Side-chain swaps in a minibinder against a Chloroflexota DUF3303 protein

The site on this target, a DUF3303 domain-containing protein from Chloroflexota, posed a problem of mixed chemistry. Aromatic and aliphatic side chains lay among charged ones across a helix, its flanking loops and the neighboring strands, so a binder had to cover nonpolar surface without leaving buried polar groups unpaired.

Target sequence: MKYMVQIEIDPETGADIEENPQEIMKVTQMWQALKPIGMYFHSSRRAITIIVEAPNEDPLFEALHATWVLTRSYPEISPVVTAEEFPAMLKRVGIGG

Starting minibinder, 94 residues: HRMTREEVAAELRRIASELLRRGLSDRNIREAAERILALYERAKREGASEEDLEFVDHVFSRVKFYAQMPFLFRGDSEAKERMEAYLEAVLAAQ

All structures and outcomes described here came from computation, not from measurement. In the starting model, binder helix 3 supplied most of the interface, lying against target F61, H65, W68 and Y74, with support from helices 2 and 5. Each design was made from the best one so far, the incumbent, and compared with it.

(1) The swaps E54D, H58R and A79M were made together. In helix 3, binder E54 had hydrogen-bonded to target H65 and H58 had rested against the same residue, while A79 in helix 5 had only grazed target E57. The predicted verdict on this variant was beneficial, and it became the incumbent with all three swaps. D54 kept the hydrogen bond, R58 stayed against target H65 while adding a salt bridge to target E62, and M79 packed against target E57. Nearby contacts shifted in both directions. The new charge pair and the longer reach of methionine were both plausible contributors, but their effects could not be separated.

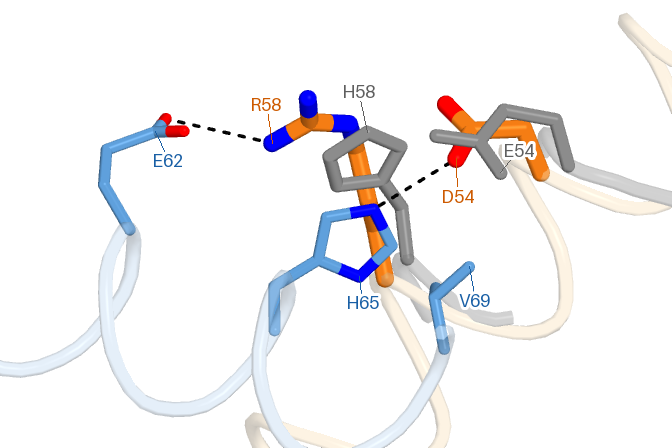
Binder swaps E54D and H58R, with old side chains in gray, new ones in orange, and target E62, H65 and V69 in blue. Here and below, any dashes link polar atoms that lie close in one sampled model; the text goes by what most predictions agree on, which may be fewer bonds.

(2) R62H, K64H and F65Y all fell in helix 3. Binder R62 had paired with target D58 and touched target F61, K64 had lain against target Y74, and F65 had sat among target Y3, E57, F61, L64 and I77. The binder with these swaps was a far weaker predicted hit than the incumbent and was dropped. H62 lost the salt bridge, H64 still met target Y74, and Y65 no longer reached target Y3. Binder D54, M69 and M79 also lost contacts. A hydroxyl group may have been hard to accommodate in the largely nonpolar surroundings of position 65, although that swap was not tested alone.

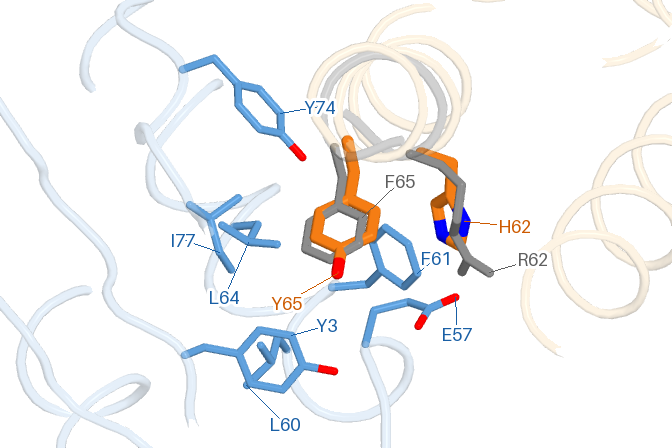
Binder swaps F65Y and R62H, with target Y3, E57, F61, L64 and I77 among the residues drawn.

(3) S61V replaced a helix 3 serine that had touched target H65 and made a backbone hydrogen bond to target Y74. Computationally, the binder carrying S61V bound favorably compared with the incumbent, and the swap was carried forward. V61 kept the backbone bond and packed against target L64, H65, W68 and Y74. Binder F65 gained a backbone hydrogen bond to target Y74, while binder Q68 gained contact with that tyrosine and lost a bond to the backbone of target I77. The two methyl groups of valine probably filled a mostly hydrophobic space that the small, polar serine had left partly empty.

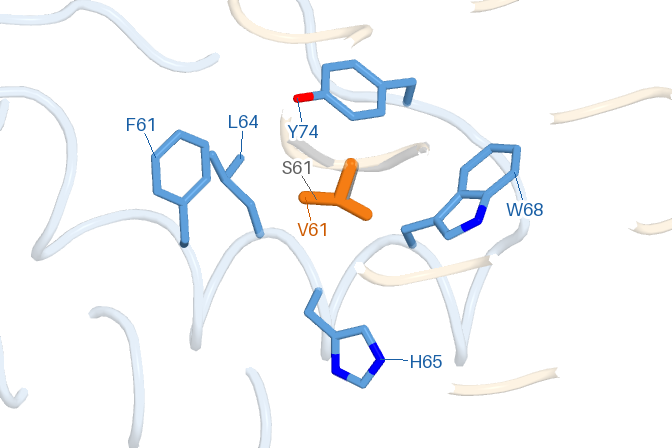
Binder swap S61V with target F61, L64, H65, W68 and Y74.

(4) K64Q removed the charge from a helix 3 residue that had lain against target Y74. The predicted interface for K64Q was likely equal in quality to that of the incumbent, which stayed in place. Q64 met the same tyrosine, suggesting that this contact relied on the side chain's methylene groups more than on its charge.

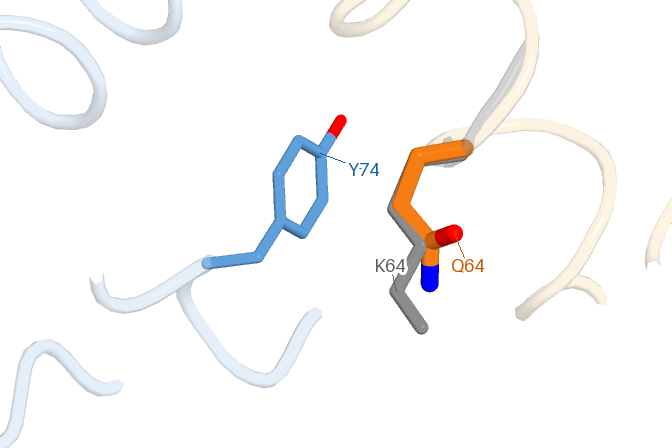
Binder swap K64Q beside target Y74.

(5) R74K exchanged one basic residue for another in helix 4, where binder R74 had made no lasting contact with the target. For this binder, R74K was predicted to be binding-neutral, and it was not kept. The lysine also stayed clear of the target, as might be expected of a conservative swap outside the interface.

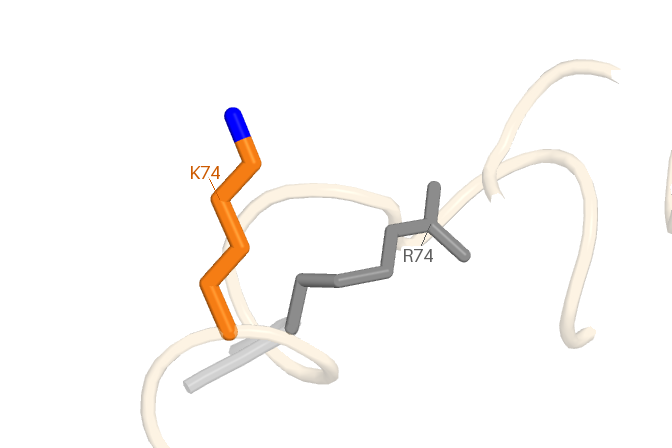
Binder swap R74K, with no target residue near enough to draw.

(6) R58I and F60M in helix 3 were combined with M69R in the following loop. Binder R58 had engaged target E62 and H65, F60 had lain against target W68 and Y74, and M69 had touched target I77. After these swaps, the binder was expected to bind far more loosely, and the incumbent stood. I58 lost the salt bridge, M60 lost target W68, and R69 met target P79 instead of I77. Binder V61 also parted from target Y74, and binder L37 from target W68. Poorer coverage of these two aromatic residues may have added to the cost of the missing charge pair, but no single swap could be blamed.

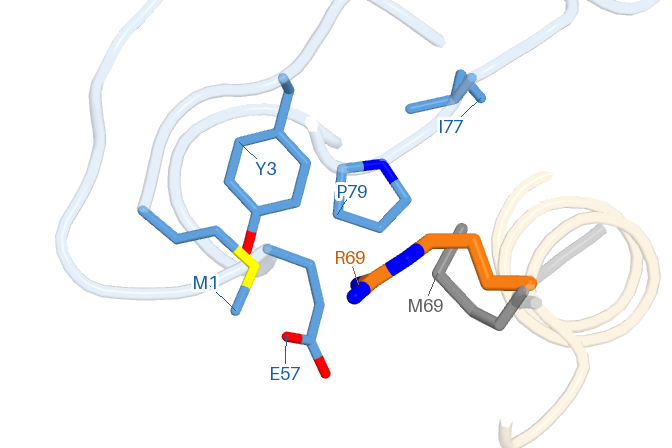
Binder swap M69R with target M1, Y3, E57, I77 and P79.

(7) This design joined K64Q to F71H in helix 4 and M83F in helix 5. Of the old binder residues, only K64 had consistently touched the target, at Y74. The computed verdict was that the swaps were inconsequential, and none was retained. Q64 preserved that contact, while H71 and F83 remained off the interface, which probably explained the tolerance.

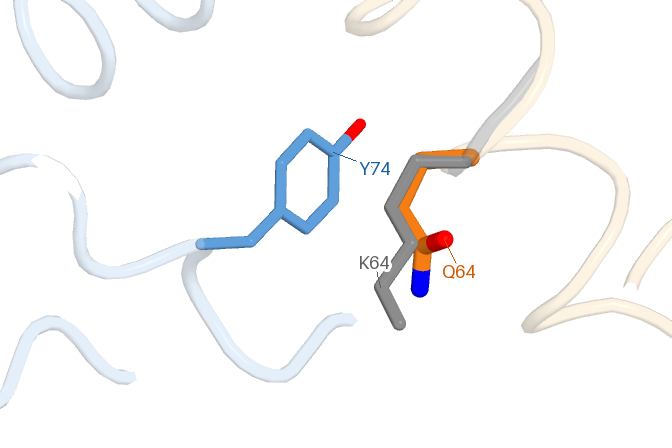
Binder swap K64Q and target Y74.

(8) D57F, R58D and R82L altered three charged binder residues. In helix 3, D57 had packed against and hydrogen-bonded to target W68 while pairing with target R72, and R58 had engaged target E62 and H65. In helix 5, R82 had touched target N56 and paired with target E57. With these swaps the binder was a far weaker hit in prediction than the incumbent, and it was discarded. It could not be placed reliably on the target, so its new contacts were unknown. The removal of three salt bridges, with an acid introduced near target E62, offered a likely explanation.

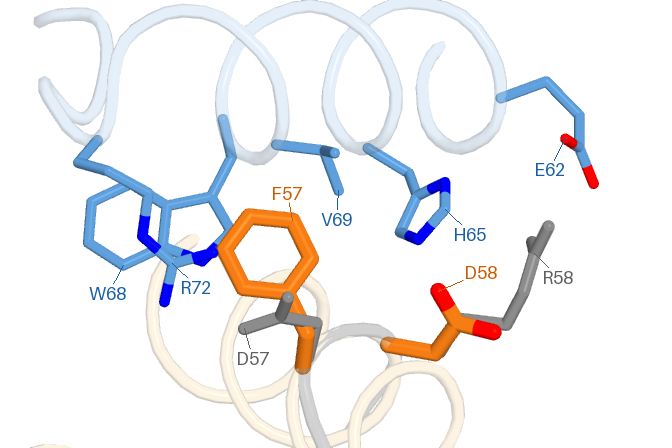
Binder swaps D57F and R58D, laid onto the earlier design's pose, with target E62, H65, W68, V69 and R72.

(9) F55Y added a hydroxyl group to a helix 3 residue that had no persistent target contact. Computationally, the binder carrying F55Y bound comparably to the incumbent, which was retained. Y55 found no partner on the target either. Even on the main binding helix, a side chain that did not face the interface apparently had some freedom to vary.

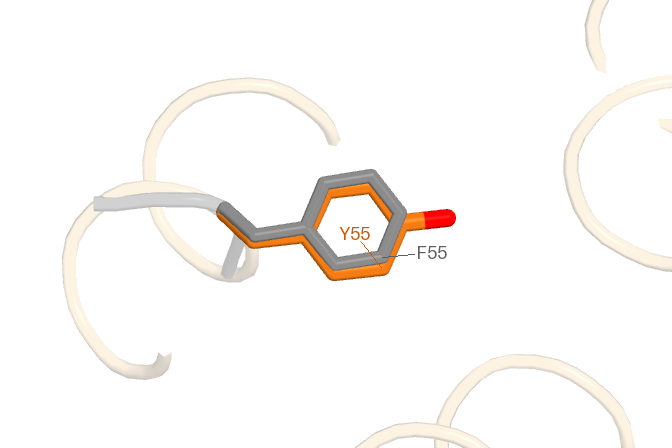
Binder swap F55Y, with no target residue within drawing range.

(10) Y40Q, D57Y and F73A spanned helices 2, 3 and 4. Binder Y40 had leaned on target R72, D57 had held target W68 and R72, and F73 had covered target M1 and P79. The modelled interface was likely far worse than that of the incumbent, and the swaps were rejected. Q40 packed against and hydrogen-bonded to target W68. Y57 touched target W68 and V69 but made neither of the aspartate's polar interactions, and A73 fell short of the target. The loss of both partners of target R72, the loss of nonpolar cover at the other end of the site, or the two together could have accounted for the result.

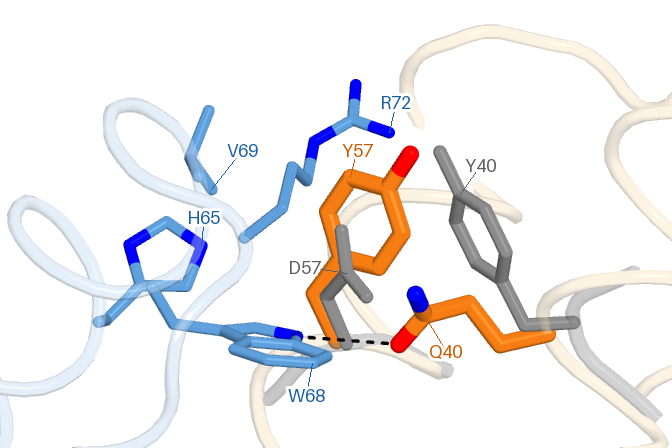
Binder swaps D57Y and Y40Q with target H65, W68, V69 and R72.

(11) Q68F changed the end of helix 3, where binder Q68 had touched target Y74 and hydrogen-bonded to the backbone of target P75. For this binder, Q68F was predicted to hinder binding, so glutamine stayed. F68 packed against target Y74, E76 and I77, but its ring could not supply the hydrogen bond. Broader packing seemingly did not repay the loss of a polar partner for the target's backbone.

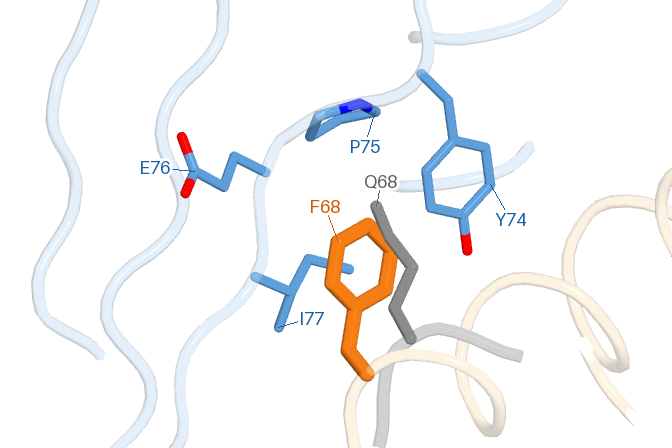
Binder swap Q68F with target Y74, P75, E76 and I77.

(12) E41Y, F71H and A89R, in helices 2, 4 and 5, replaced binder residues that had no stable contact with the target. After these swaps, the binder was predicted to bind much as before, and the incumbent was unchanged. Y41 only brushed target R72, and H71 and R89 stayed out of contact, so the interface presumably gained nothing of substance.

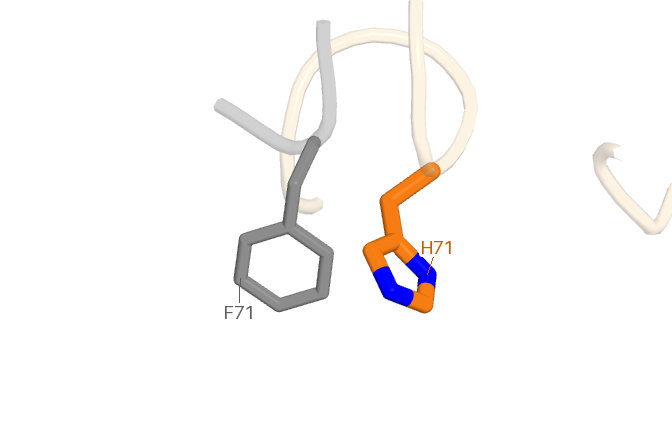
Binder swap F71H, with the old binder laid onto the new pose and no target residue close enough to show.

(13) R13A in helix 1 and S25V in a loop accompanied K64Q. Binder R13 and S25 had lain outside the interface, and K64 had touched target Y74. The predicted effect of this combination was inconsequential, and it was not adopted. A13 and V25 did not engage the target and Q64 again met the tyrosine, consistent with the result for K64Q alone.

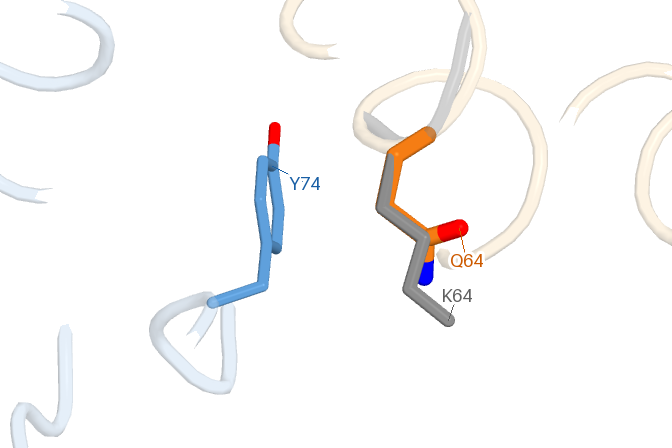
Binder swap K64Q next to target Y74.

(14) K64Q and F71H were combined with the loop swap M69V. Binder K64 had touched target Y74 and M69 had touched target I77, while F71 had lacked a regular partner. The resulting binder was a comparable predicted hit to the incumbent and did not replace it. Q64 kept its contact, V69 only skimmed target I77 and P79, and H71 now rested on target P79. Either the methionine's packing mattered little or the new histidine contact made up for it.

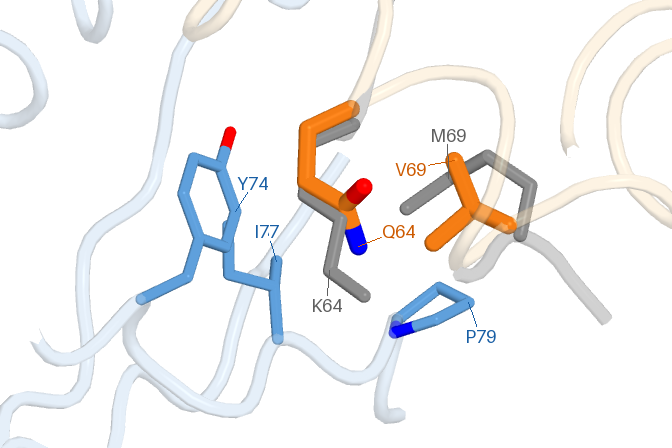
Binder swaps M69V and K64Q with target Y74, I77 and P79.

(15) D57S, F60M and R62M lay along helix 3. Binder D57 had engaged target W68 and R72, F60 had met target W68 and Y74, and R62 had met target D58 and F61. Computationally, this binder bound unfavorably compared with the incumbent and was set aside. S57 still touched target W68 but hydrogen-bonded to target H65 instead, and binder D54 lost its own bond to that histidine. M60 retained only target W68, and M62 only target F61. Target R72 lost both its salt bridge and its contact with binder Y40, and now lay near the like charge of binder K44. This poorer setting for the arginine was a plausible cause, though the other swaps may have contributed.

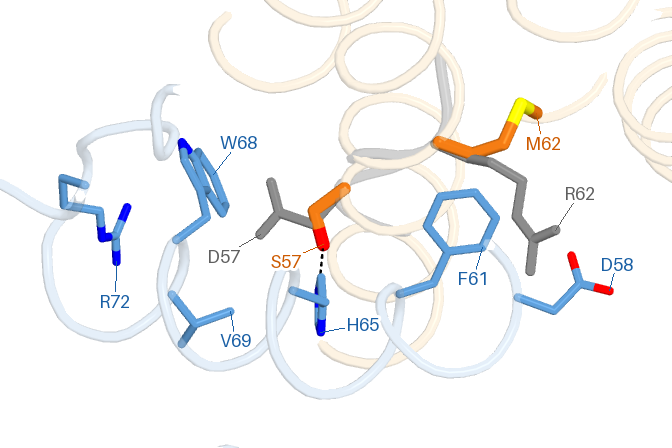
Binder swaps D57S and R62M with target D58, F61, H65, W68, V69 and R72.

(16) R62I placed a branched hydrocarbon in helix 3 where binder R62 had formed a salt bridge with target D58 and packed against target F61. The computed interface for R62I was likely on a par with that of the incumbent, and arginine was kept. I62 maintained the packing, while binder Y86 gained contact with both target residues and hydrogen-bonded to the aspartate. The salt bridge thus appeared either dispensable or replaceable by the tyrosine's contacts.

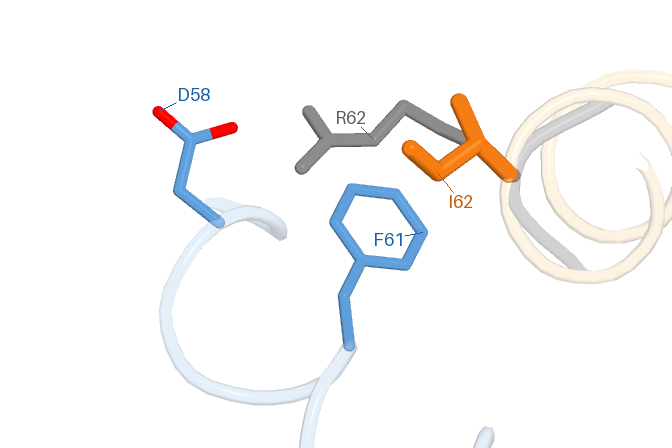
Binder swap R62I with target D58 and F61.

(17) Q68E, M69F and M79N affected the end of helix 3, the adjoining loop and helix 5. Binder Q68 had engaged target Y74 and the backbone of target P75, M69 had touched target I77, and M79 had lain against target E57. Together the swaps were predicted to hinder binding, and none was carried forward. E68 lost hold of the target, and N79 scarcely reached target E57. F69 spread over target Y74, E76 and I77, and binder F73 gained target M89 and V93. Charged glutamate cannot donate a hydrogen bond, so, as with Q68F, extra packing may have failed to offset the lost backbone bond. A cost from M79N could not be excluded.

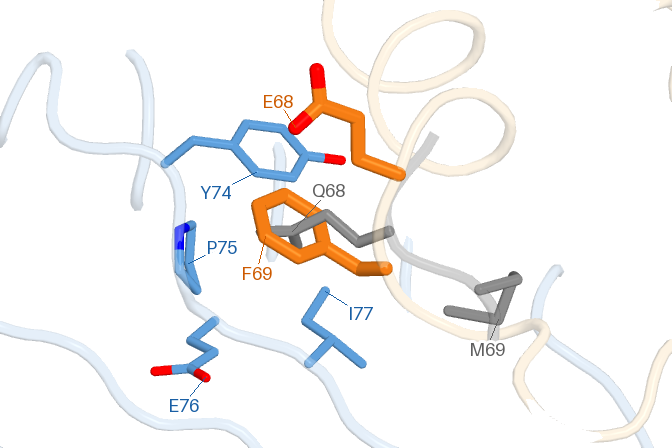
Binder swaps M69F and Q68E with target Y74, P75, E76 and I77.

(18) R62V shortened the helix 3 side chain that had paired with target D58 and touched target F61. After R62V, the binder was expected to bind about as before, and the incumbent remained. V62 kept only the contact with the aromatic ring. No compensating contact appeared this time, which suggested that the salt bridge at this position contributed little.

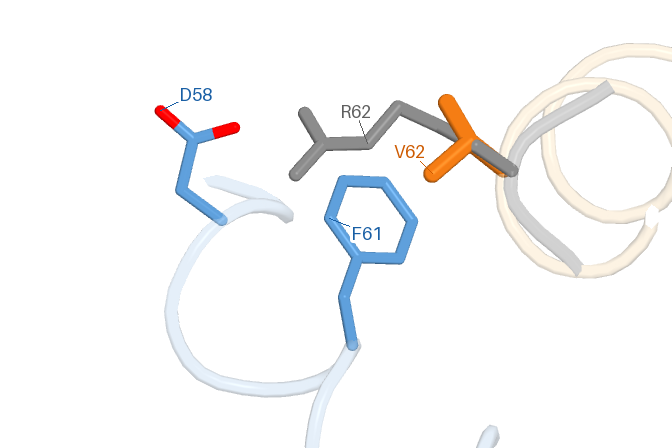
Binder swap R62V with target D58 and F61.

The best design overall was design 3, which carried E54D, H58R, S61V and A79M. It was predicted to bind far better than the starting minibinder, and its interface was modelled with confidence.

Final sequence: HRMTREEVAAELRRIASELLRRGLSDRNIREAAERILALYERAKREGASEEDLDFVDRVFVRVKFYAQMPFLFRGDSEMKERMEAYLEAVLAAQ

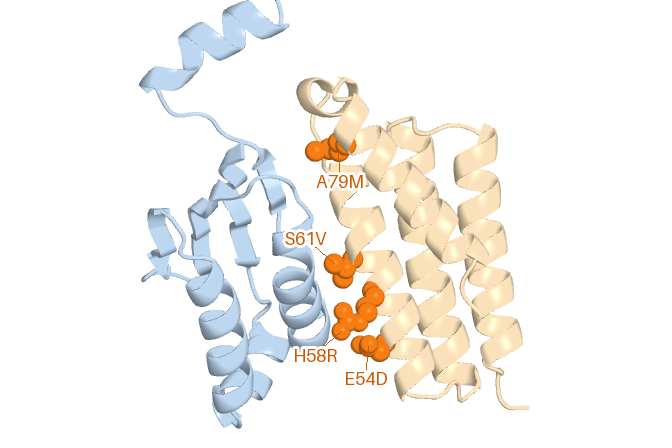
The whole final complex, with the target in pale blue, the binder in pale orange and the side chains that differ from the start as orange spheres.

Taken together, the predictions favored a binder whose helix 3 presented a nonpolar center flanked by specific polar groups. Single swaps gave the clearest evidence: valine was preferred to serine at binder position 61, amid target L64, H65, W68 and Y74, and glutamine to phenylalanine at position 68, facing the backbone of target P75. Grouped swaps pointed less directly to phenylalanines at binder positions 60, 65 and 73, an aspartate at 57 for target W68 and R72, and an arginine at 58 for target E62. Binder D54 at target H65, and binder M79 and R82 at target E57, belonged to the favored arrangement but were never tested alone.

Binder position 62 accepted isoleucine or valine against target F61, position 64 accepted glutamine, and swaps away from the interface brought no predicted gain. The predictions argued against combinations that stripped the partners from target R72 and E62 or disturbed the binder's interface phenylalanines, and against trading the hydrogen bond at binder position 68 for a larger nonpolar surface.